# Mutating a nanobody against an anti-sigma factor antagonist

The target is an anti-sigma factor antagonist from Bacteroidota, possibly just one domain: MKITIDRTDEGFLVVLNGRVDTTNYNAFENSIAHLYNEKGAAIYLDCSGLDYISSSGLRIFLTLQKKVKVQGGMLKIFAMQPQIKEIFDISGFSSIFSIYPDYETAKHAG

The starting nanobody, numbered sequentially along its chain: QVQLVETGGGLVQPGGSLRLSCTASGFDFSDAIMTWYRQAPGKQRELVAVIIDDEGYTNYTDSVRGRFTISRDNTKNMVYLQMNSLKPEDTAVYYCNVAGNDSWGQGTQVTVSS

Co-folded model of the target and the binder:
Amino acid sequence: MKITIDRTDEGFLVVLNGRVDTTNYNAFENSIAHLYNEKGAAIYLDCSGLDYISSSGLRIFLTLQKKVKVQGGMLKIFAMQPQIKEIFDISGFSSIFSIYPDYETAKHAG
Amino acid sequence: QVQLVETGGGLVQPGGSLRLSCTASGFDFSDAIMTWYRQAPGKQRELVAVIIDDEGYTNYTDSVRGRFTISRDNTKNMVYLQMNSLKPEDTAVYYCNVAGNDSWGQGTQVTVSS
């Protein structure tokens, strides 16, 4: 699991690479936890390198969305791999998250 | 190494019921998002149902909603598909999997016919 976080003019760009599972979900959450306190922040989550997500990993996505919304910000997910996107679609999670095909689309969505 | 063994298939009349079982190993089952797929002759494999966790967060493709129920037992590393009100169009080989995995078990054949 590799994560990078860069500040941008629009907020934060978070890039995920690899897997989120029980061996690393705490490390993943610890890496993003400072974003919970960013007031009004737009968080852009690049999932192009995300190969697998466990139940614990999915719960961290939900927690991030909830906490960012409480601070007046927003979470935008983009470039999700087809097999992961299919699970989100059938589970109904696509209605819970703002999911886009790419970064430019995510930036221009309201 | 992910290993998936599907059982419980068979021949059943329209309107009948079957319960499929999947024994899983080689990964942390209790934290896995588990799925059922099916593949009918001449068609692509399609997602049927998903179960996120043991708290019962589940969803289904429209053609089976209300008739099929996915469940899991984390103490036994098993996932189930209860299939009720079966129709001829449900005839397929059924596969379980962990989300994101591209390796498949042998599946179990379900045939709904008079």

Nothing here was tested in the lab; all structures and binding effects are computed.

## I52G

Is I52G favourable or unfavourable for binding?

Result: Predicted to be unfavourable. In the starting design, our first reference, CDR2's I52 packs against target L58 and hydrogen-bonds through its backbone to target S55. With glycine, no reliable pose emerges, perhaps because the loop loses hydrophobic bulk and gains flexibility.

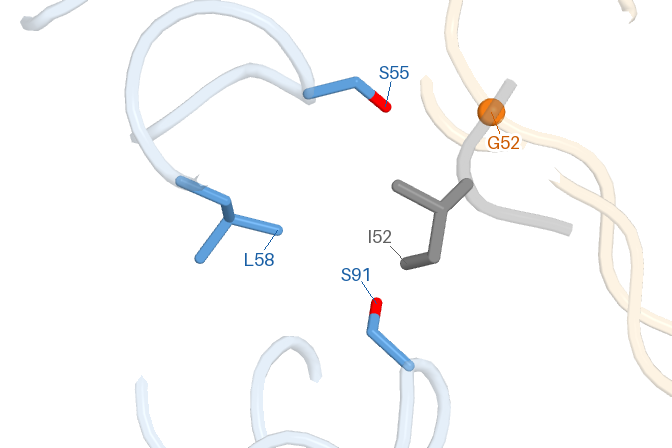
I52G near target S55, L58 and S91, with the old side chain gray, the new orange and target residues blue. These views use one predicted model apiece and draw its polar contacts as dashes; the description keeps to bonds found in a majority of the models.

## I33M + I52T + A99F

How does this combination alter target recognition?

Result: Predicted recognition worsens. Binder I33 in CDR1 lies against target S54, S55 and L58, I52 against L58, and CDR3's A99 against I87. The variant reshapes all three side chains and has no dependable pose, so blame cannot be assigned.

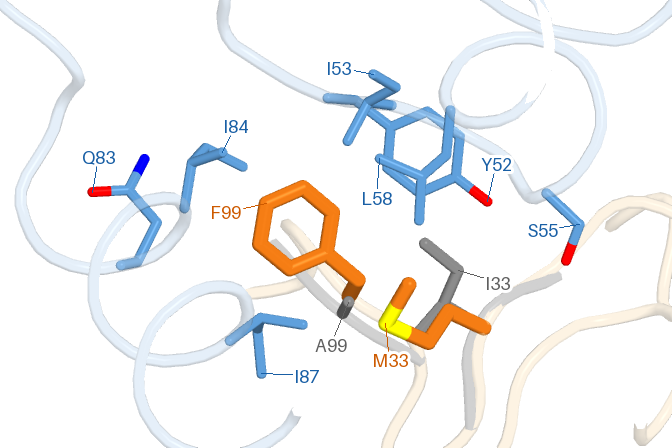
I33M and A99F overlaid on the reference pose, near target S55, L58 and I87.

## V50Q

Would V50Q make the binder worse or better?

Result: Much worse, by prediction. CDR2's V50 nestles against target I90 and S91. Glutamine is longer and polar, probably a poor match for this largely hydrophobic spot, and the binder's placement becomes uncertain.

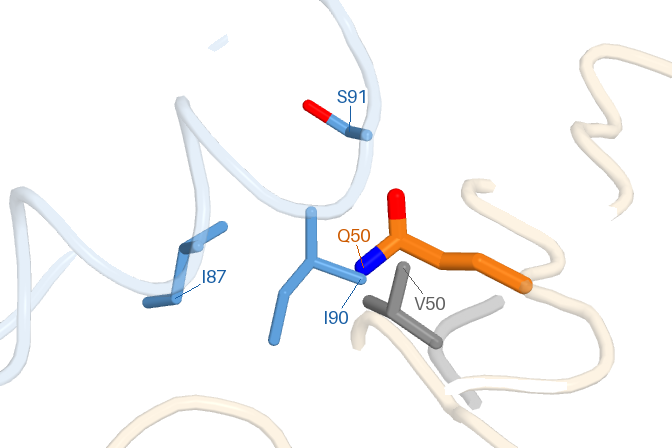
V50Q beside target I87, I90 and S91.

## N59L

Is N59L likely to help or hurt binding?

Result: It is expected to hurt. CDR2's N59 hydrogen-bonds to the backbone of target I90 and S91. Leucine is similar in size, but its side chain cannot make those bonds, which may explain why no convincing pose appears.

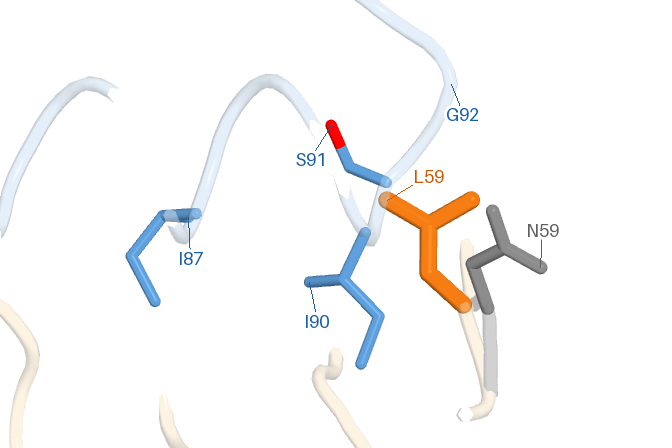
N59L overlaid on the reference pose, beside target I90 and S91.

## D28S + D31S

What do these serines do to recognition?

Result: Modelled recognition declines. In CDR1, D28 hydrogen-bonds to target T22, and D31 to target S54, S55 and S56. Serine is shorter and uncharged, so it may not sustain this network. The variant's pose is unresolved.

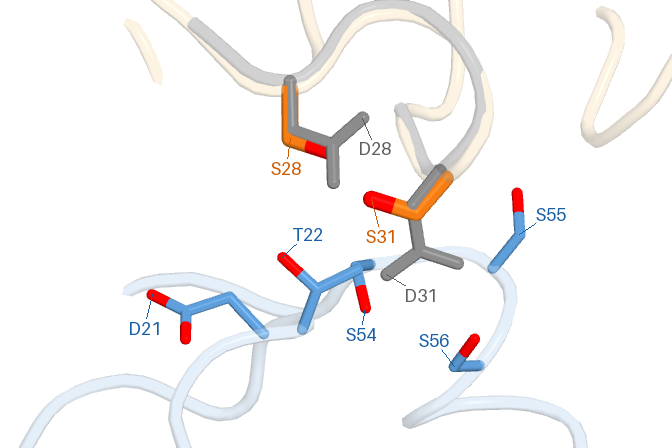
D28S and D31S overlaid on the reference pose, near target T22, S54 and S56.

## D53R

Would the binder fare worse or better with D53R?

Result: Better, in the prediction, and D53R enters the reference. CDR2's D53 formed a salt bridge with target R59, whereas the arginine only grazes target S55. A backbone hydrogen bond to S55 also passes from binder I52 to D31. These contacts do not readily explain the gain, but the salt bridge appears dispensable.

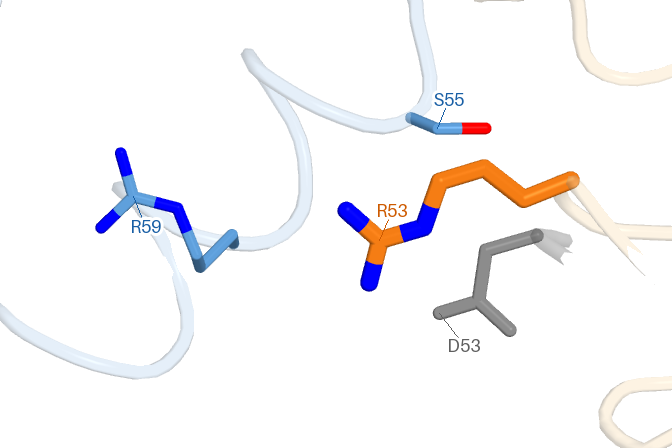
D53R near target S55 and R59.

## V98D + A99P

Is this CDR3 pair favourable or unfavourable?

Result: Computed to be favourable, and both mutations are kept. Binder D98 retains valine's packing on target Y52 and adds a hydrogen bond to it. P99 rests on target I87, as alanine did, and may stiffen the loop. Elsewhere, binder I33 replaces L47 against I87, and N101 bonds to target R19. Neither mutation can claim sole credit.

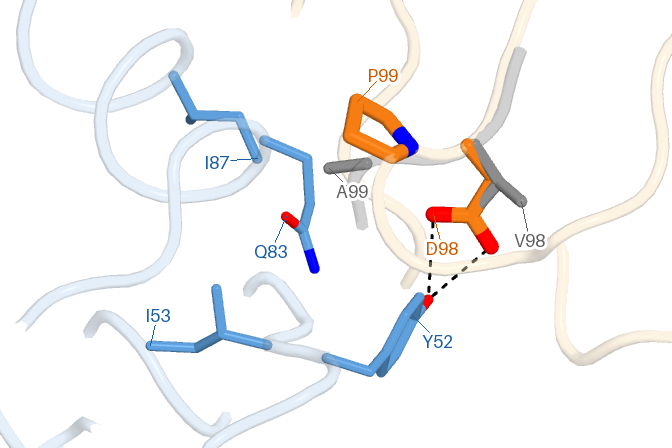
V98D and A99P near target Y52 and I87.

## D28S + Y57T + N101V

How does recognition respond to these mutations?

Result: It is predicted to worsen. Binder S28 loses the hydrogen bond to target T22. CDR2's Y57 packed on target S91 and F93 and bonded to the S91 backbone, but threonine makes no lasting contact. Binder V101 trades the bond with target R19 for packing on Y52. Any of these losses could matter.

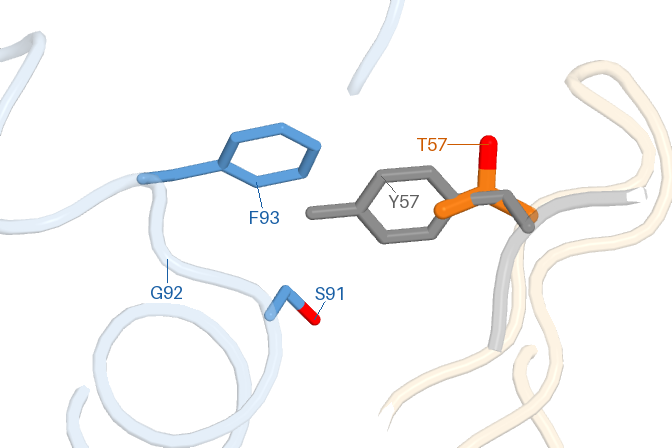
Y57T near target S91, G92 and F93.

## V50Y + P99F

Would these aromatics make the binder worse or better?

Result: Far worse, as modelled. The binder adopts a different pose. Its Y50 leaves target I90 for L62, F93 and I96, while F99 spreads beyond I87 to residues including L58 and F88. The rings may be too bulky for the original fit, and their extra contacts do not compensate.

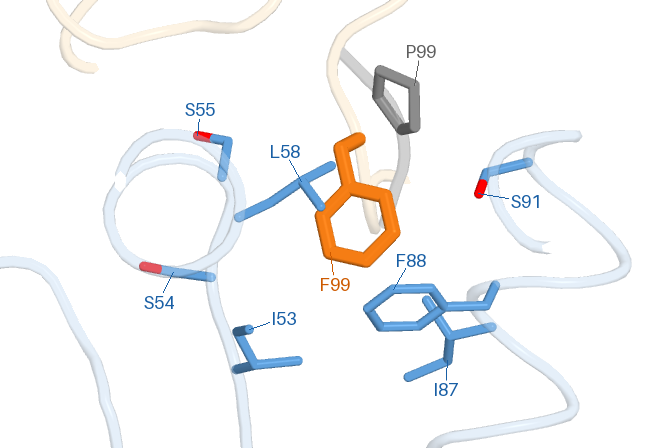
P99F amid target L58, I87 and F88, with the old binder overlaid on the new pose.

## D31G + Y57T + N59F

Does this set favour or disfavour binding?

Result: It disfavours predicted binding. All three replaced residues hydrogen-bonded to the target, and without them the binder shifts. Its G31 merely brushes target R59, T57 meets K66, and F59 lies against L62, Q65, K66 and I96. The lost bonds plausibly held the original orientation.

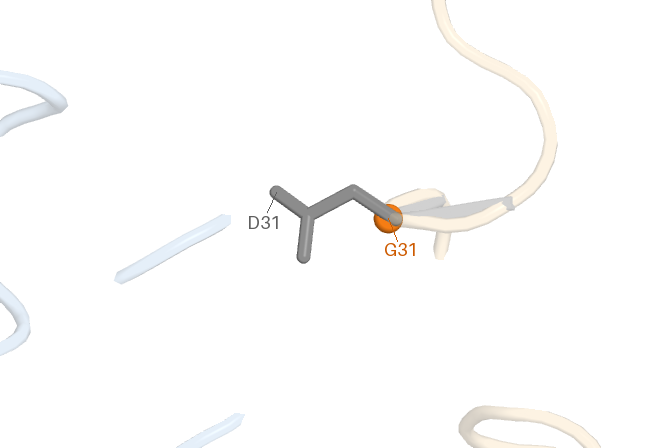
D31G, with the old binder overlaid on the new pose and no target residue close enough to draw.

## D31A + Y57R

How does this pair change recognition?

Result: Computed recognition worsens sharply, leaving no trustworthy pose. Alanine removes binder D31's side-chain bonds to target S54 and S56, while arginine replaces the ring that lay on target S91 and F93. This variant cannot separate the two effects.

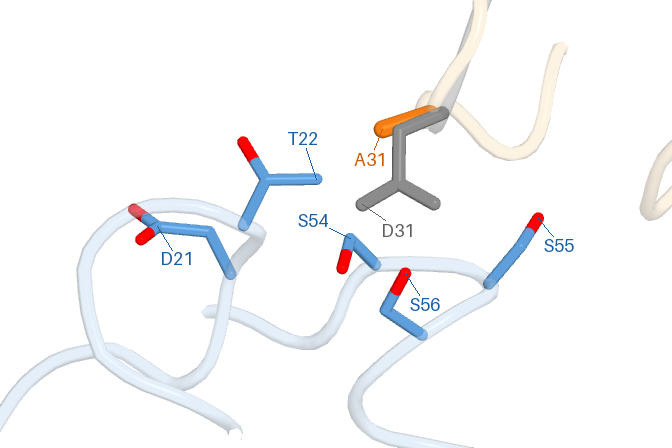
D31A overlaid on the reference pose, near target S54, S55 and S56.

## Y57R + D98V + G100N

Would this trio leave the binder worse or better?

Result: Predicted to be better, so all three join the reference. CDR3's G100 only skimmed the target. Asparagine packs on target D51 and I84 and hydrogen-bonds to Q81, to the D51 backbone and, through its own backbone, to Q83. Binder R57 keeps contact with target F93, and the restored V98 with Y52, though each gives up a hydrogen bond.

Nearby, binder T35 and L47 take over from I33 against target I87. N100 is the likeliest source of the gain, but is not tested alone. Since Y57R is tolerated here, D31A looks the likelier culprit in the previous variant.

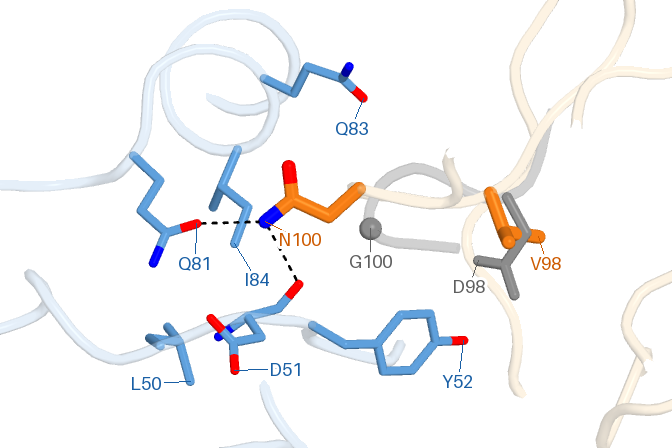
G100N and D98V near target D51, Y52, Q81, Q83 and I84.

## V50P + N100G

Are these mutations favourable or unfavourable?

Result: Strongly unfavourable in the prediction. Binder G100 gives up asparagine's hydrogen bonds and makes only faint contact with target D51 and Q83. P50 keeps target I90 and swaps S91 for I87, but proline may distort its strand. Both could contribute.

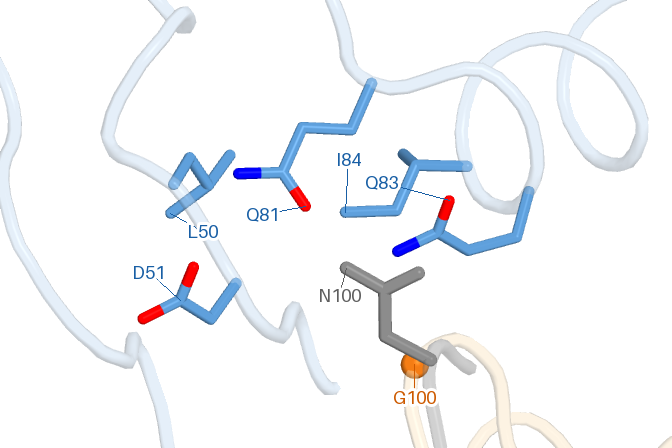
N100G near target D51, Q81, Q83 and I84.

## D31I + R53Y + N100I

What happens to recognition with these substitutions?

Result: It is expected to deteriorate greatly, and no clear pose is found. Isoleucine side chains cannot reproduce the hydrogen bonds of binder D31 and N100. Tyrosine relieves binder R53's like-charge proximity to target R59, but any benefit is apparently outweighed.

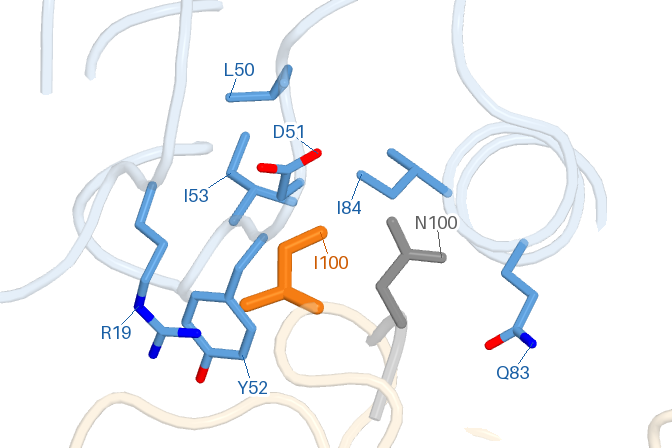
N100I overlaid on the reference pose, near target D51, Q83 and I84.

## D31Y

Would D31Y alone make the binder worse or better?

Result: Much worse, according to the prediction, with no settled pose. Binder D31 sits where a target helix begins, bonding to S54, S56 and exposed backbone. A small carboxylate suits such a site, whereas tyrosine is neutral and probably too large.

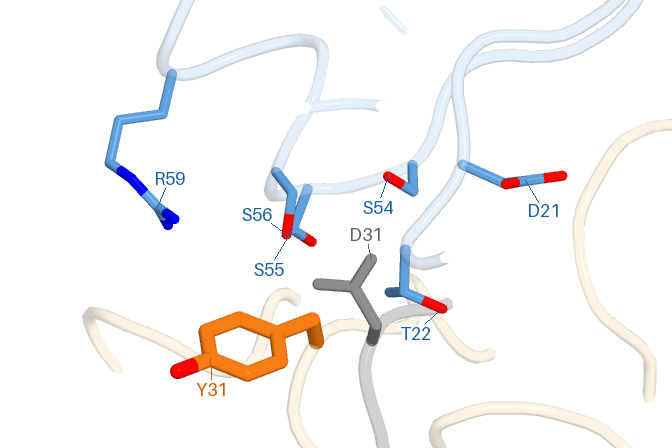
D31Y near target T22, S54, S55 and S56.

## D31G + A32P + N59G

Is this combination good or bad for binding?

Result: Predicted to be very bad, with no credible pose. The glycines strip away binder side chains that bond to target S54, S56 and the I90 backbone. Binder A32 has only marginal contact with target Y52 and S55, but proline could bend CDR1. Their separate effects are unknown.

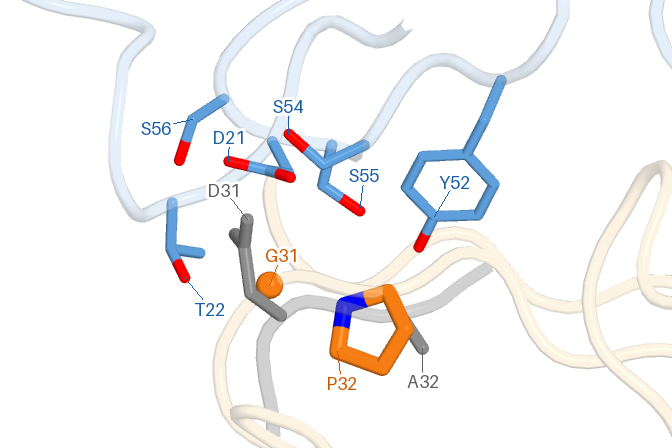
D31G and A32P near target Y52, S54, S55 and S56.

## What this target wants

The best design carries D53R + Y57R + A99P + G100N. It has a confidently modelled interface and is predicted to bind far better than the start: QVQLVETGGGLVQPGGSLRLSCTASGFDFSDAIMTWYRQAPGKQRELVAVIIRDEGRTNYTDSVRGRFTISRDNTKNMVYLQMNSLKPEDTAVYYCNVPNNDSWGQGTQVTVSS

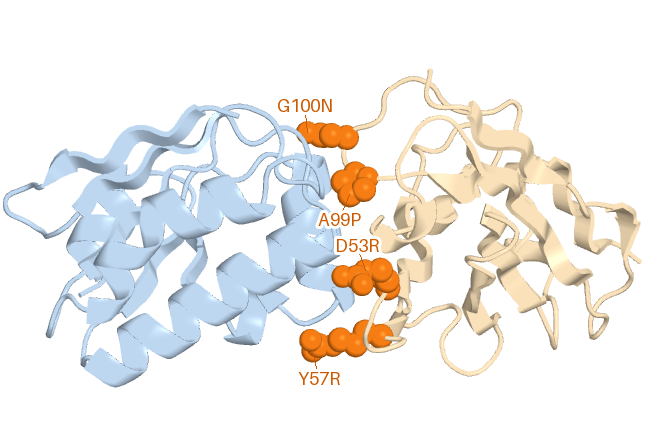
The final complex, with the target pale blue, the binder pale orange and side chains that differ from the start as orange spheres.

The predictions favour compact polar side chains at three binder positions: D31 against target S54 to S56, N59 against the I90 backbone, and N100 among D51, Q81 and Q83. Every variant replacing one of these fares worse, though N100 is only changed alongside other mutations.

They also favour modest hydrophobic side chains: binder L47, V50 and P99 over target I87 and I90, I52 against F93, and V98 against Y52. Arginine works at binder positions 53 and 57, and neither a salt bridge from 53 nor a hydrogen bond from 57 or 98 appears essential.

The changes to avoid, on these predictions, are removing the polar anchors, shrinking binder I52 and putting glutamine at binder position 50. Aromatics at binder positions 50 and 99 and proline at 50 also look risky, although they appear only in combinations.